# A nanobody against a nuclear transport factor 2 family protein

The surface this nanobody covers is made mostly of β-strands, with a few adjoining loops, on a nuclear transport factor 2 family protein from Alphaproteobacteria.

Target sequence, possibly a single domain of the protein: MSLKHSFAQLKAQGYDHSDIHEIKACITGADTAWAGMKFTRLTAAGTPLPPKDRASGYDLKKFEDGWRIVKLTGADAGKPLVCPVAQ

Starting nanobody: QVQLQESGGGLVQAGGSLRLSCAASGSTLNLNVLGWYRQAPGKQRELVAAIILEVMKFYANSVKGRFTISRDNAANTVYLQMNSLKPEDTAVYYCNVEEQTGYRMSYNYWGQGTQVTVSS

Folding the sequences together gives this model.
């Protein structure tokens, strides 16, 4: 629900696609994993949509038929992508 | 450790096809991210395609629909099938794999690169 509203806002700003600059993935448990990306959002003309440096994180879980994303998490675009730790 | 050897580059006419291969050897554990990057002279290296955790594939927008990344687990080889090649695809193509070597520990291995030149 909120993702659809957020996507509509992005499209209204001229969002067309993202360029991915960096990827990291880690197995975090027997059936859990994390992936992270650094990217830039672009218009169809290739103009960056601010902020230029963005990052995302994803929690994944392994099912009988493979890995699936189960949660979108954040990541800090100003820091290296690192595997989550249990604190 | 992991050694990577790219092959399949060369000179091709615009509209043609090439298939790049990246053979992985050495001690291989969990290879979580397998990818192809490219760098043209005077430009930054860019991600072309990646396989993440054997389930997620990503492609640069400029290659979607023309390039296909795939993996042969039995041969420990990653492929990049490049169709409908354009002069702007001219670059050195590098294979990269991320191996998880322990809890929160990983290492990225790079191949030496293979030149792809697309003439008009």
């Amino acid at each position: 629900m909120s993702l659809k509203h957020s996507f509509a806002q992005l499209k209204a700003q001229g969002y067309d696609h993202s360029d991915i600059h960096e990827i990291k993935a880690c197995i975090t448990g027997a059936d859990t994993a994390w992936a992270g990306m650094k990217f830039t959002r672009l218009t169809a003309a290739g103009t960056p949509l601010p902020p230029k440096d963005r990052a995302s994180g994803y929690d994944l879980k392994k099912f009988e038929d493979g890995w699936r994303i189960v949660k979108l998490t954040g990541a800090d675009a100003g820091k290296p992508l690192v595997c989550p730790v249990a604190q | 450790q992991v050694q990577l050897q790219e092959s399949g580059g060369g000179l091709v006419q615009a509209g043609g096809s090439l298939r790049l291969s990246c053979a992985a050897s050495g001690s291989t554990l969990n290879l979580n991210v397998l990818g192809w990057y490219r760098q043209a002279p005077g430009k930054q290296r860019e991600l072309v395609a990646a396989i993440i955790l054997e389930v997620m594939k990503f492609y640069a927008n400029s290659v979607k629909g023309r390039f296909t990344i795939s993996r042969d687990n039995a041969a420990n080889t990653v492929y990049l099938q490049m169709n409908s090649l354009k002069p702007e695809d001219t670059a050195v193509y590098y294979c990269n794999v991320e191996e998880q070597t322990g809890y929160r520990m990983s290492y990225n291995y790079w191949g030496q690169g293979t030149q792809v030149t697309v003439s008009s």

The structures are computed, and so is every outcome, which comes from comparing modelled interfaces rather than from experiment. Residues are numbered sequentially along each chain, not by an antibody scheme. All mutations are in the nanobody, and each mutant is built on and compared with the reference, the best design so far.

## Around the target's Ala25 and Ile27

What does N32T do in CDR1? Predicted affinity holds steady, and the starting design remains the reference. The binder's Asn32 rests against the target's Ala25 and hydrogen-bonds to its backbone. Threonine, also small and polar, does both jobs.

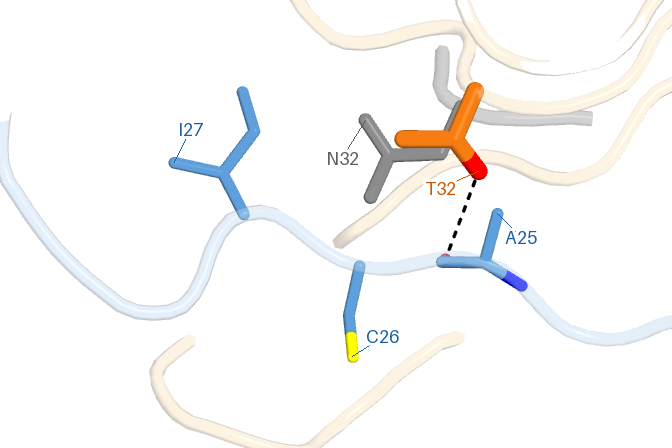
N32T near the target's Ala25, Cys26 and Ile27, with the old side chain in gray, the new one in orange and target residues in blue. Each close-up shows one of several predicted models, with close polar atoms joined by dashes; some don't hold up in repeat predictions, and the text doesn't count them.

How does Q100Y, in CDR3, fare? It ranks lower and is dropped. Gln100 lies against the target's Cys26 and Ile27 and hydrogen-bonds to the Ile27 backbone, whereas tyrosine keeps only the packing on Ile27. The binder's Arg104 also loses its bond to the target's Cys83 backbone. Binder Tyr103 gains contacts along target residues 27 to 29, but these apparently cannot replace the hydrogen bonds.

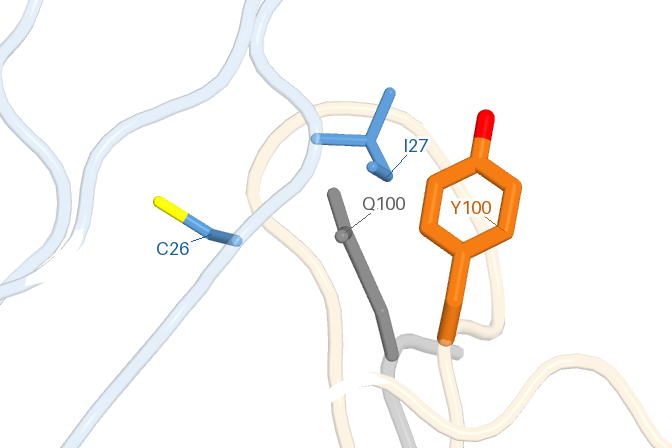
Q100Y beside the target's Cys26 and Ile27.

What about Y103V, further along CDR3? Predicted binding is essentially unchanged, so the reference stands. Tyr103 only grazes the target's Pro84, Val85 and Ala86, and valine only grazes Cys83. The ring probably had little to contribute.

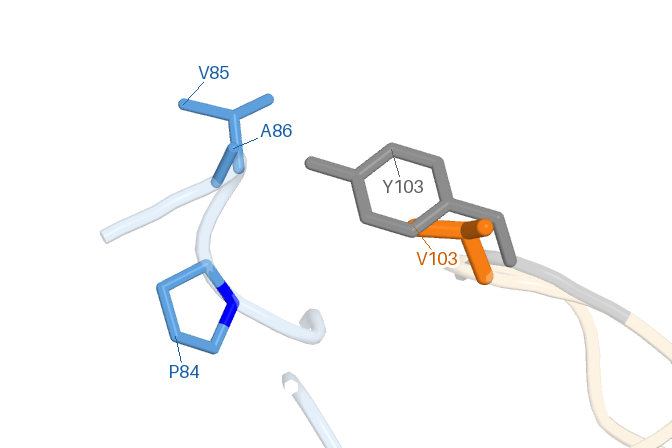
Y103V with the target's Pro84, Val85 and Ala86.

Back in CDR1, what follows from N32W? The mutation is predicted to impair binding severely and is discarded. Asparagine bonded to the backbone of the target's Ala25, but with tryptophan no reliable binding arrangement emerges. Since threonine was tolerated, the likely difficulty is fitting a large ring system so close to the target's strand.

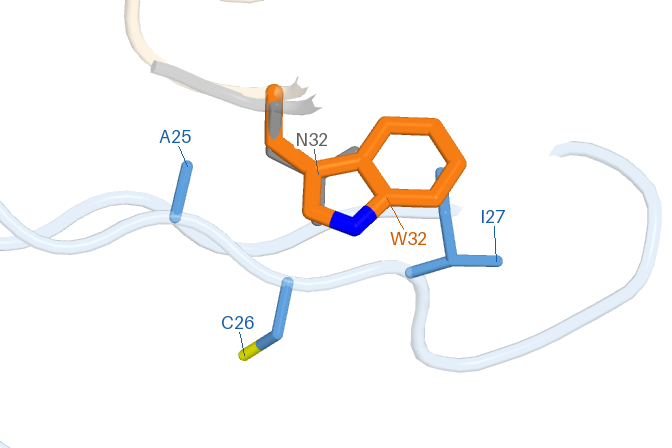
N32W near the target's Ala25, Cys26 and Ile27.

## The Ile20 patch and the contacts of CDR3

What happens with F58L, in CDR2? Predicted affinity rises, and this mutant becomes the reference. Phenylalanine and leucine both pack against the target's Ile20 and Met37, so the contacts alone do not explain the gain. A smaller, more flexible hydrophobic side chain may fit this patch more comfortably.

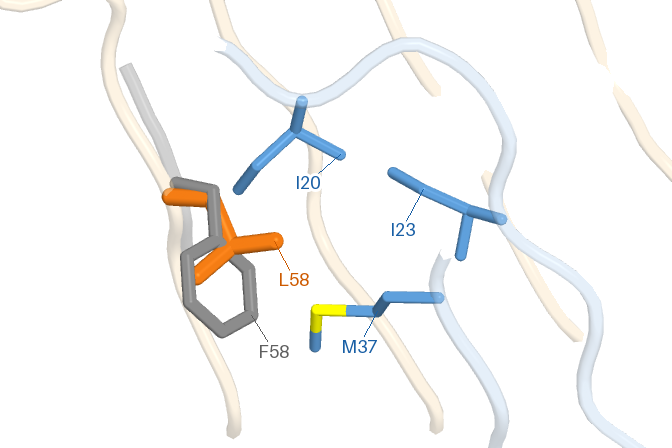
F58L with the target's Ile20, Ile23 and Met37.

And R104G, in CDR3? It is predicted to destabilize the complex and is not kept. In the current reference, Arg104 leans on the target's Val85. Glycine trades this for a backbone-to-backbone hydrogen bond with the target's Ile27, and binder Tyr103 reaches Ile27 and Gly29, but binder Leu58 slips off Ile20. Lost packing and a floppier loop plausibly outweigh the gains.

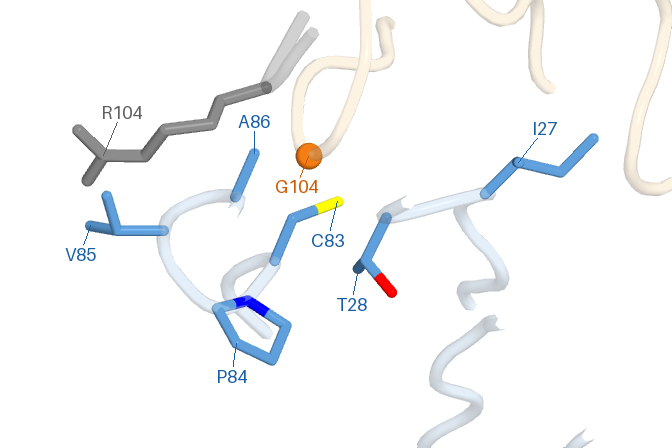
R104G among the target's Ile27, Thr28 and Cys83 to Ala86.

What is the effect of E98K, also in CDR3? Predicted affinity falls sharply, and the reference stays. Glu98 packs against the target's Lys24, forms a salt bridge with it and hydrogen-bonds to the Ala25 backbone. Lysine keeps none of this and touches Ile23 instead, probably repelled by Lys24. Binder residues 53, 104 and 106 also lose contacts, while binder Met56 gains one with the target's Tyr58.

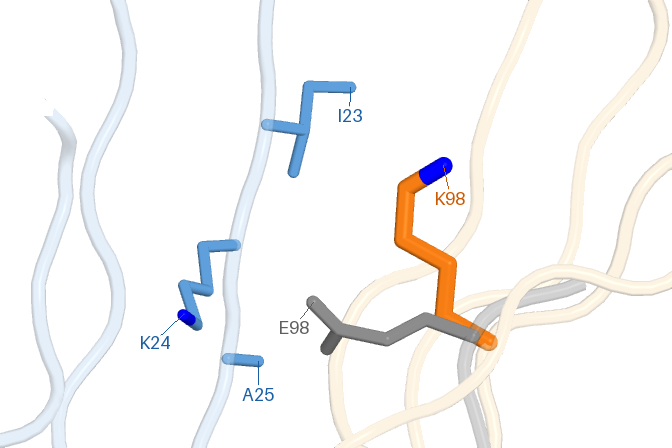
E98K beside the target's Ile23, Lys24 and Ala25.

Returning to CDR2, how does L58D compare? It ranks far lower, so leucine stays. Leu58 covers the target's Ile20 and Met37, while the aspartate mutant cannot be placed on the target with confidence. A carboxylate against these nonpolar side chains would give up water without gaining a partner, which probably explains the result.

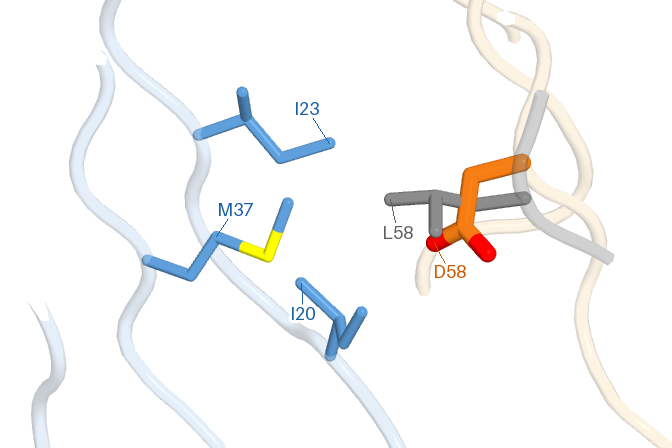
L58D with the target's Ile20, Ile23 and Met37.

## The surface between Ala25 and Trp67

What does L53V do in CDR2? It is predicted to impair binding and is set aside. Leu53 spans the target's Ala25, Ala33, Leu60 and Trp67, but valine reaches only Trp67. Both side chains are hydrophobic, so the missing ingredient seems to be length.

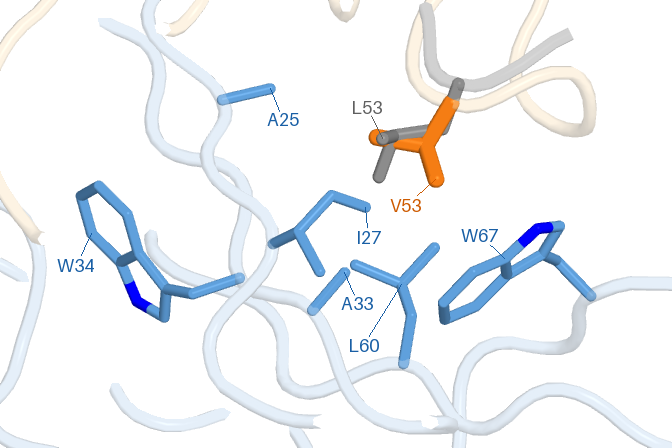
L53V among the target's Ala25, Ala33, Leu60 and Trp67.

And L53D at the same position? Predicted affinity falls much further, and Leu53 is retained. Leucine's nonpolar contacts give way to a complex too uncertain to interpret. Aspartate branches as leucine does but carries a charge, which suggests that this site needs hydrophobic character as well as reach.

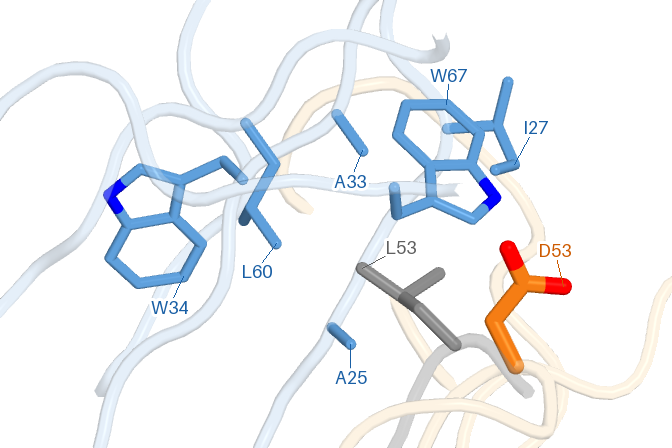
L53D, laid onto the earlier design's pose, among the target's Ala25, Ala33, Leu60 and Trp67.

## CDR3 along the target's strand and loops

How does Y103I fare? It ranks about level with the reference, which is kept. Here Tyr103 packs against the target's Ala86, whereas isoleucine merely brushes Cys83. The Ala86 contact appears dispensable.

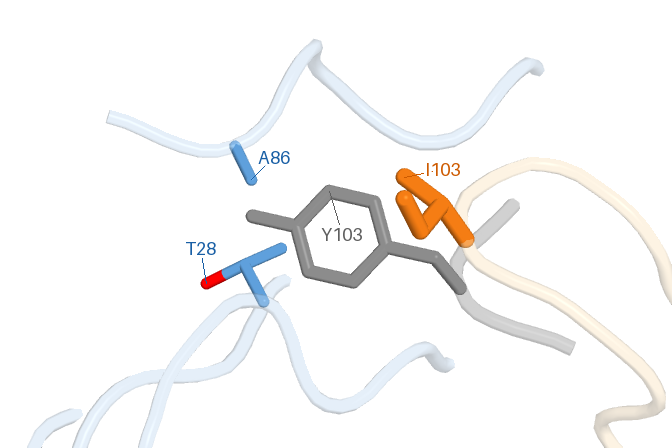
Y103I near the target's Thr28 and Ala86.

What comes of Q100I? It is predicted to destabilize the complex greatly and goes no further. Isoleucine packs on the target's Ala25 and Cys26 but loses Ile27, including glutamine's backbone hydrogen bond. Binder Asn32 also lets go of Ala25 and binder Ser106 loses its bond to Lys24, although Met56 picks up the target's Tyr58. Both replacements at position 100 lose the Ile27 bond, which points to it as an anchor. Isoleucine's branching near the backbone may disturb its neighbours as well.

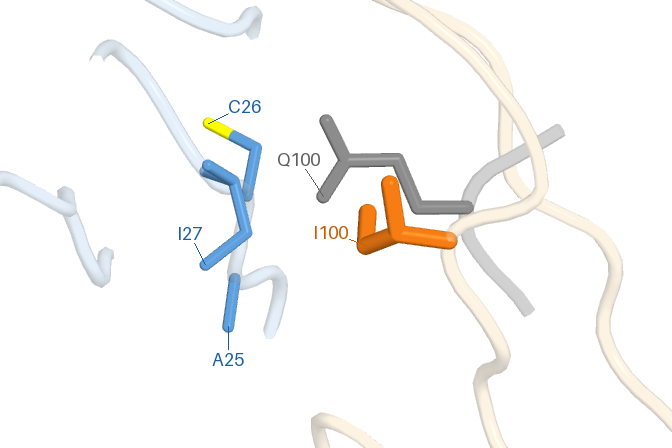
Q100I beside the target's Ala25, Cys26 and Ile27.

What about S106A, later in CDR3? Predicted affinity barely moves, and serine stays for now. Ser106 hydrogen-bonds to the target's Lys24, and alanine still does so through its backbone. Binder Glu98 adds packing on the target's Ala25, and binder Tyr103 on Ile27 and Gly29. The serine hydroxyl seems unnecessary.

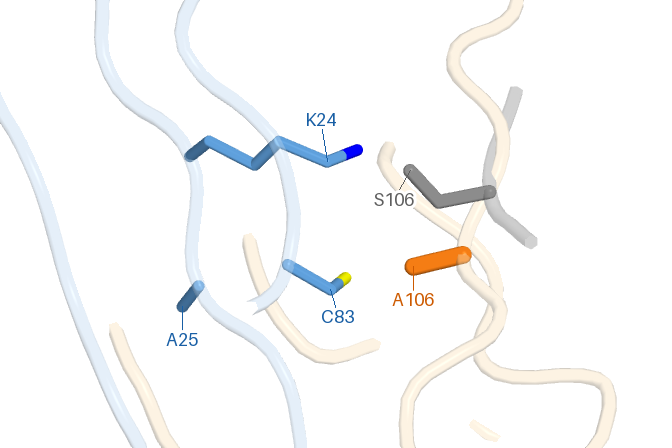
S106A with the target's Lys24, Ala25 and Cys83.

What does Y103V do now that the reference carries F58L? Once again predicted binding is about the same, and the mutation is not adopted. Tyrosine's contact with the target's Ala86 is replaced by a glancing one with Cys83. Position 103 appears to be peripheral in either background.

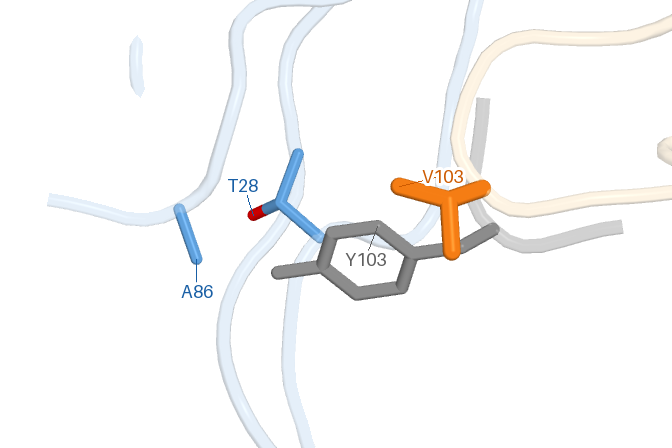
Y103V near the target's Thr28 and Ala86.

## Around the target's Trp67 and Lys24

What follows from V55E, in CDR2? It is predicted to improve binding and joins F58L in a new reference. Valine simply packs on the target's Trp67. Glutamate packs on Gly66 and Trp67 and hydrogen-bonds to both the backbone and side chain of Trp67, so this carboxylate has partners, which probably accounts for much of the gain.

The wider interface shifts too. In the binder's framework, Tyr37 and Gln44 meet the target's His21, and Tyr37 bonds to the Ile23 backbone. Meanwhile binder Leu53, Met56 and Leu58 lose contact with the target's Leu60, Ile69 and Met37, respectively.

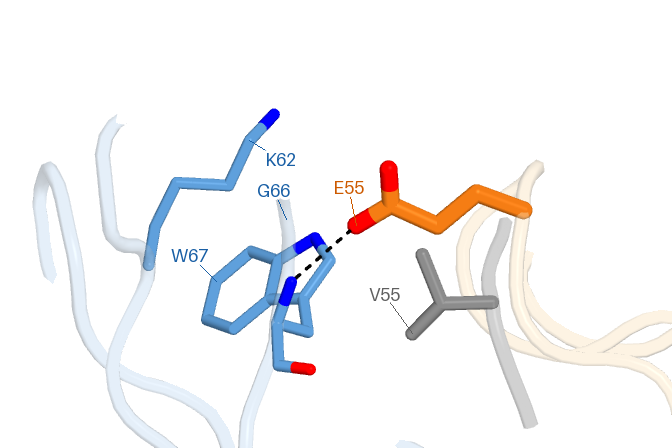
V55E with the target's Lys62, Gly66 and Trp67.

How does E98Q compare? It leaves predicted affinity about where it was, and glutamate is kept. Glutamine cannot form the salt bridge with the target's Lys24, but it still packs there, keeps the Ala25 backbone bond and adds one to the Ile23 backbone. Binder Ser106 switches from bonding with Lys24 to packing on it. Set beside E98K, this suggests that a negative charge is optional, provided the side chain bonds to the strand and is not positive.

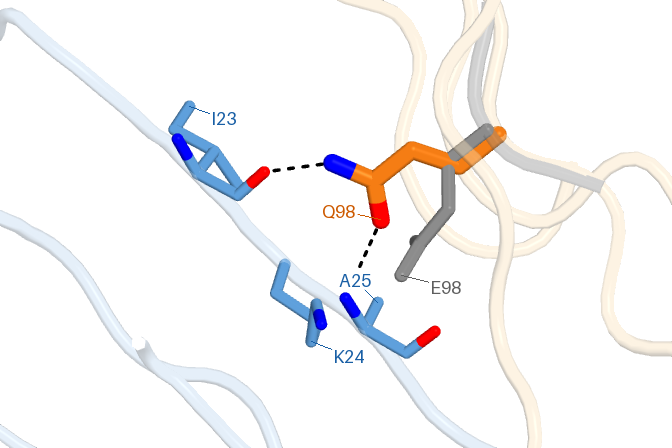
E98Q beside the target's Ile23, Lys24 and Ala25.

And what does S106L do? The mutant ranks higher and becomes the reference. Serine's hydrogen bond to the target's Lys24 gives way to leucine packed against Lys24, Cys26 and Cys83. Since alanine made no difference, the benefit probably comes from a side chain large enough to cover this surface.

Elsewhere, binder Val33 trades the target's Ile23 for Lys24, binder Tyr37 meets Glu22, and binder Arg104 bonds to the Thr28 backbone. Binder Asn32 stops packing on Ala25, and Glu98 loses its salt bridge, a further sign that this ion pair is dispensable.

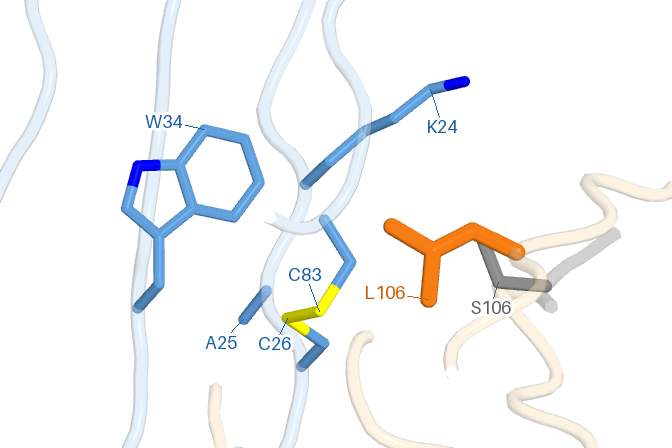
S106L among the target's Lys24, Cys26, Trp34 and Cys83.

## The complex as a whole

The best design carries F58L, V55E and S106L. It ranks far higher than the starting nanobody, and its interface is predicted with confidence.

Its sequence is: QVQLQESGGGLVQAGGSLRLSCAASGSTLNLNVLGWYRQAPGKQRELVAAIILEEMKLYANSVKGRFTISRDNAANTVYLQMNSLKPEDTAVYYCNVEEQTGYRMLYNYWGQGTQVTVSS

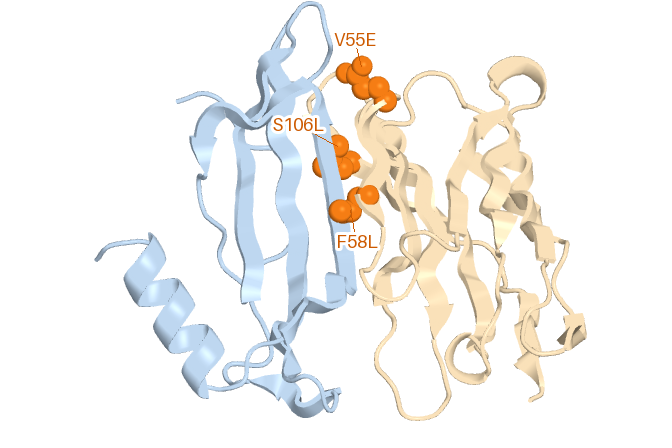
The whole final complex, with the target in pale blue, the binder in pale orange and the side chains that differ from the start as orange spheres.

## What this target wants from a binder

The predictions favor a binder that hydrogen-bonds to the target's backbone from Ile20 to Thr28. A small polar residue at binder position 32 and glutamate or glutamine at 98 serve Ala25, while glutamine at 100 holds Ile27. Framework residues Tyr37 and Leu47 add backbone bonds in the final model, although neither was varied.

Around these bonds, the predictions favor well-fitted hydrophobic side chains: leucine at 53 between the target's Ala25 and Trp67, at 58 on Ile20, and at 106 against Lys24, Cys26 and Cys83. Glutamate suits position 55, where Trp67 offers hydrogen bonds, and arginine does better than glycine at 104. Position 103 accepts tyrosine, valine or isoleucine.

The changes to avoid, by these predictions, are a bulky ring at 32, a shortened side chain at 53, aspartate at 53 or 58, a positive charge at 98 facing the target's Lys24, and any replacement at 100 that gives up the bond to the Ile27 backbone.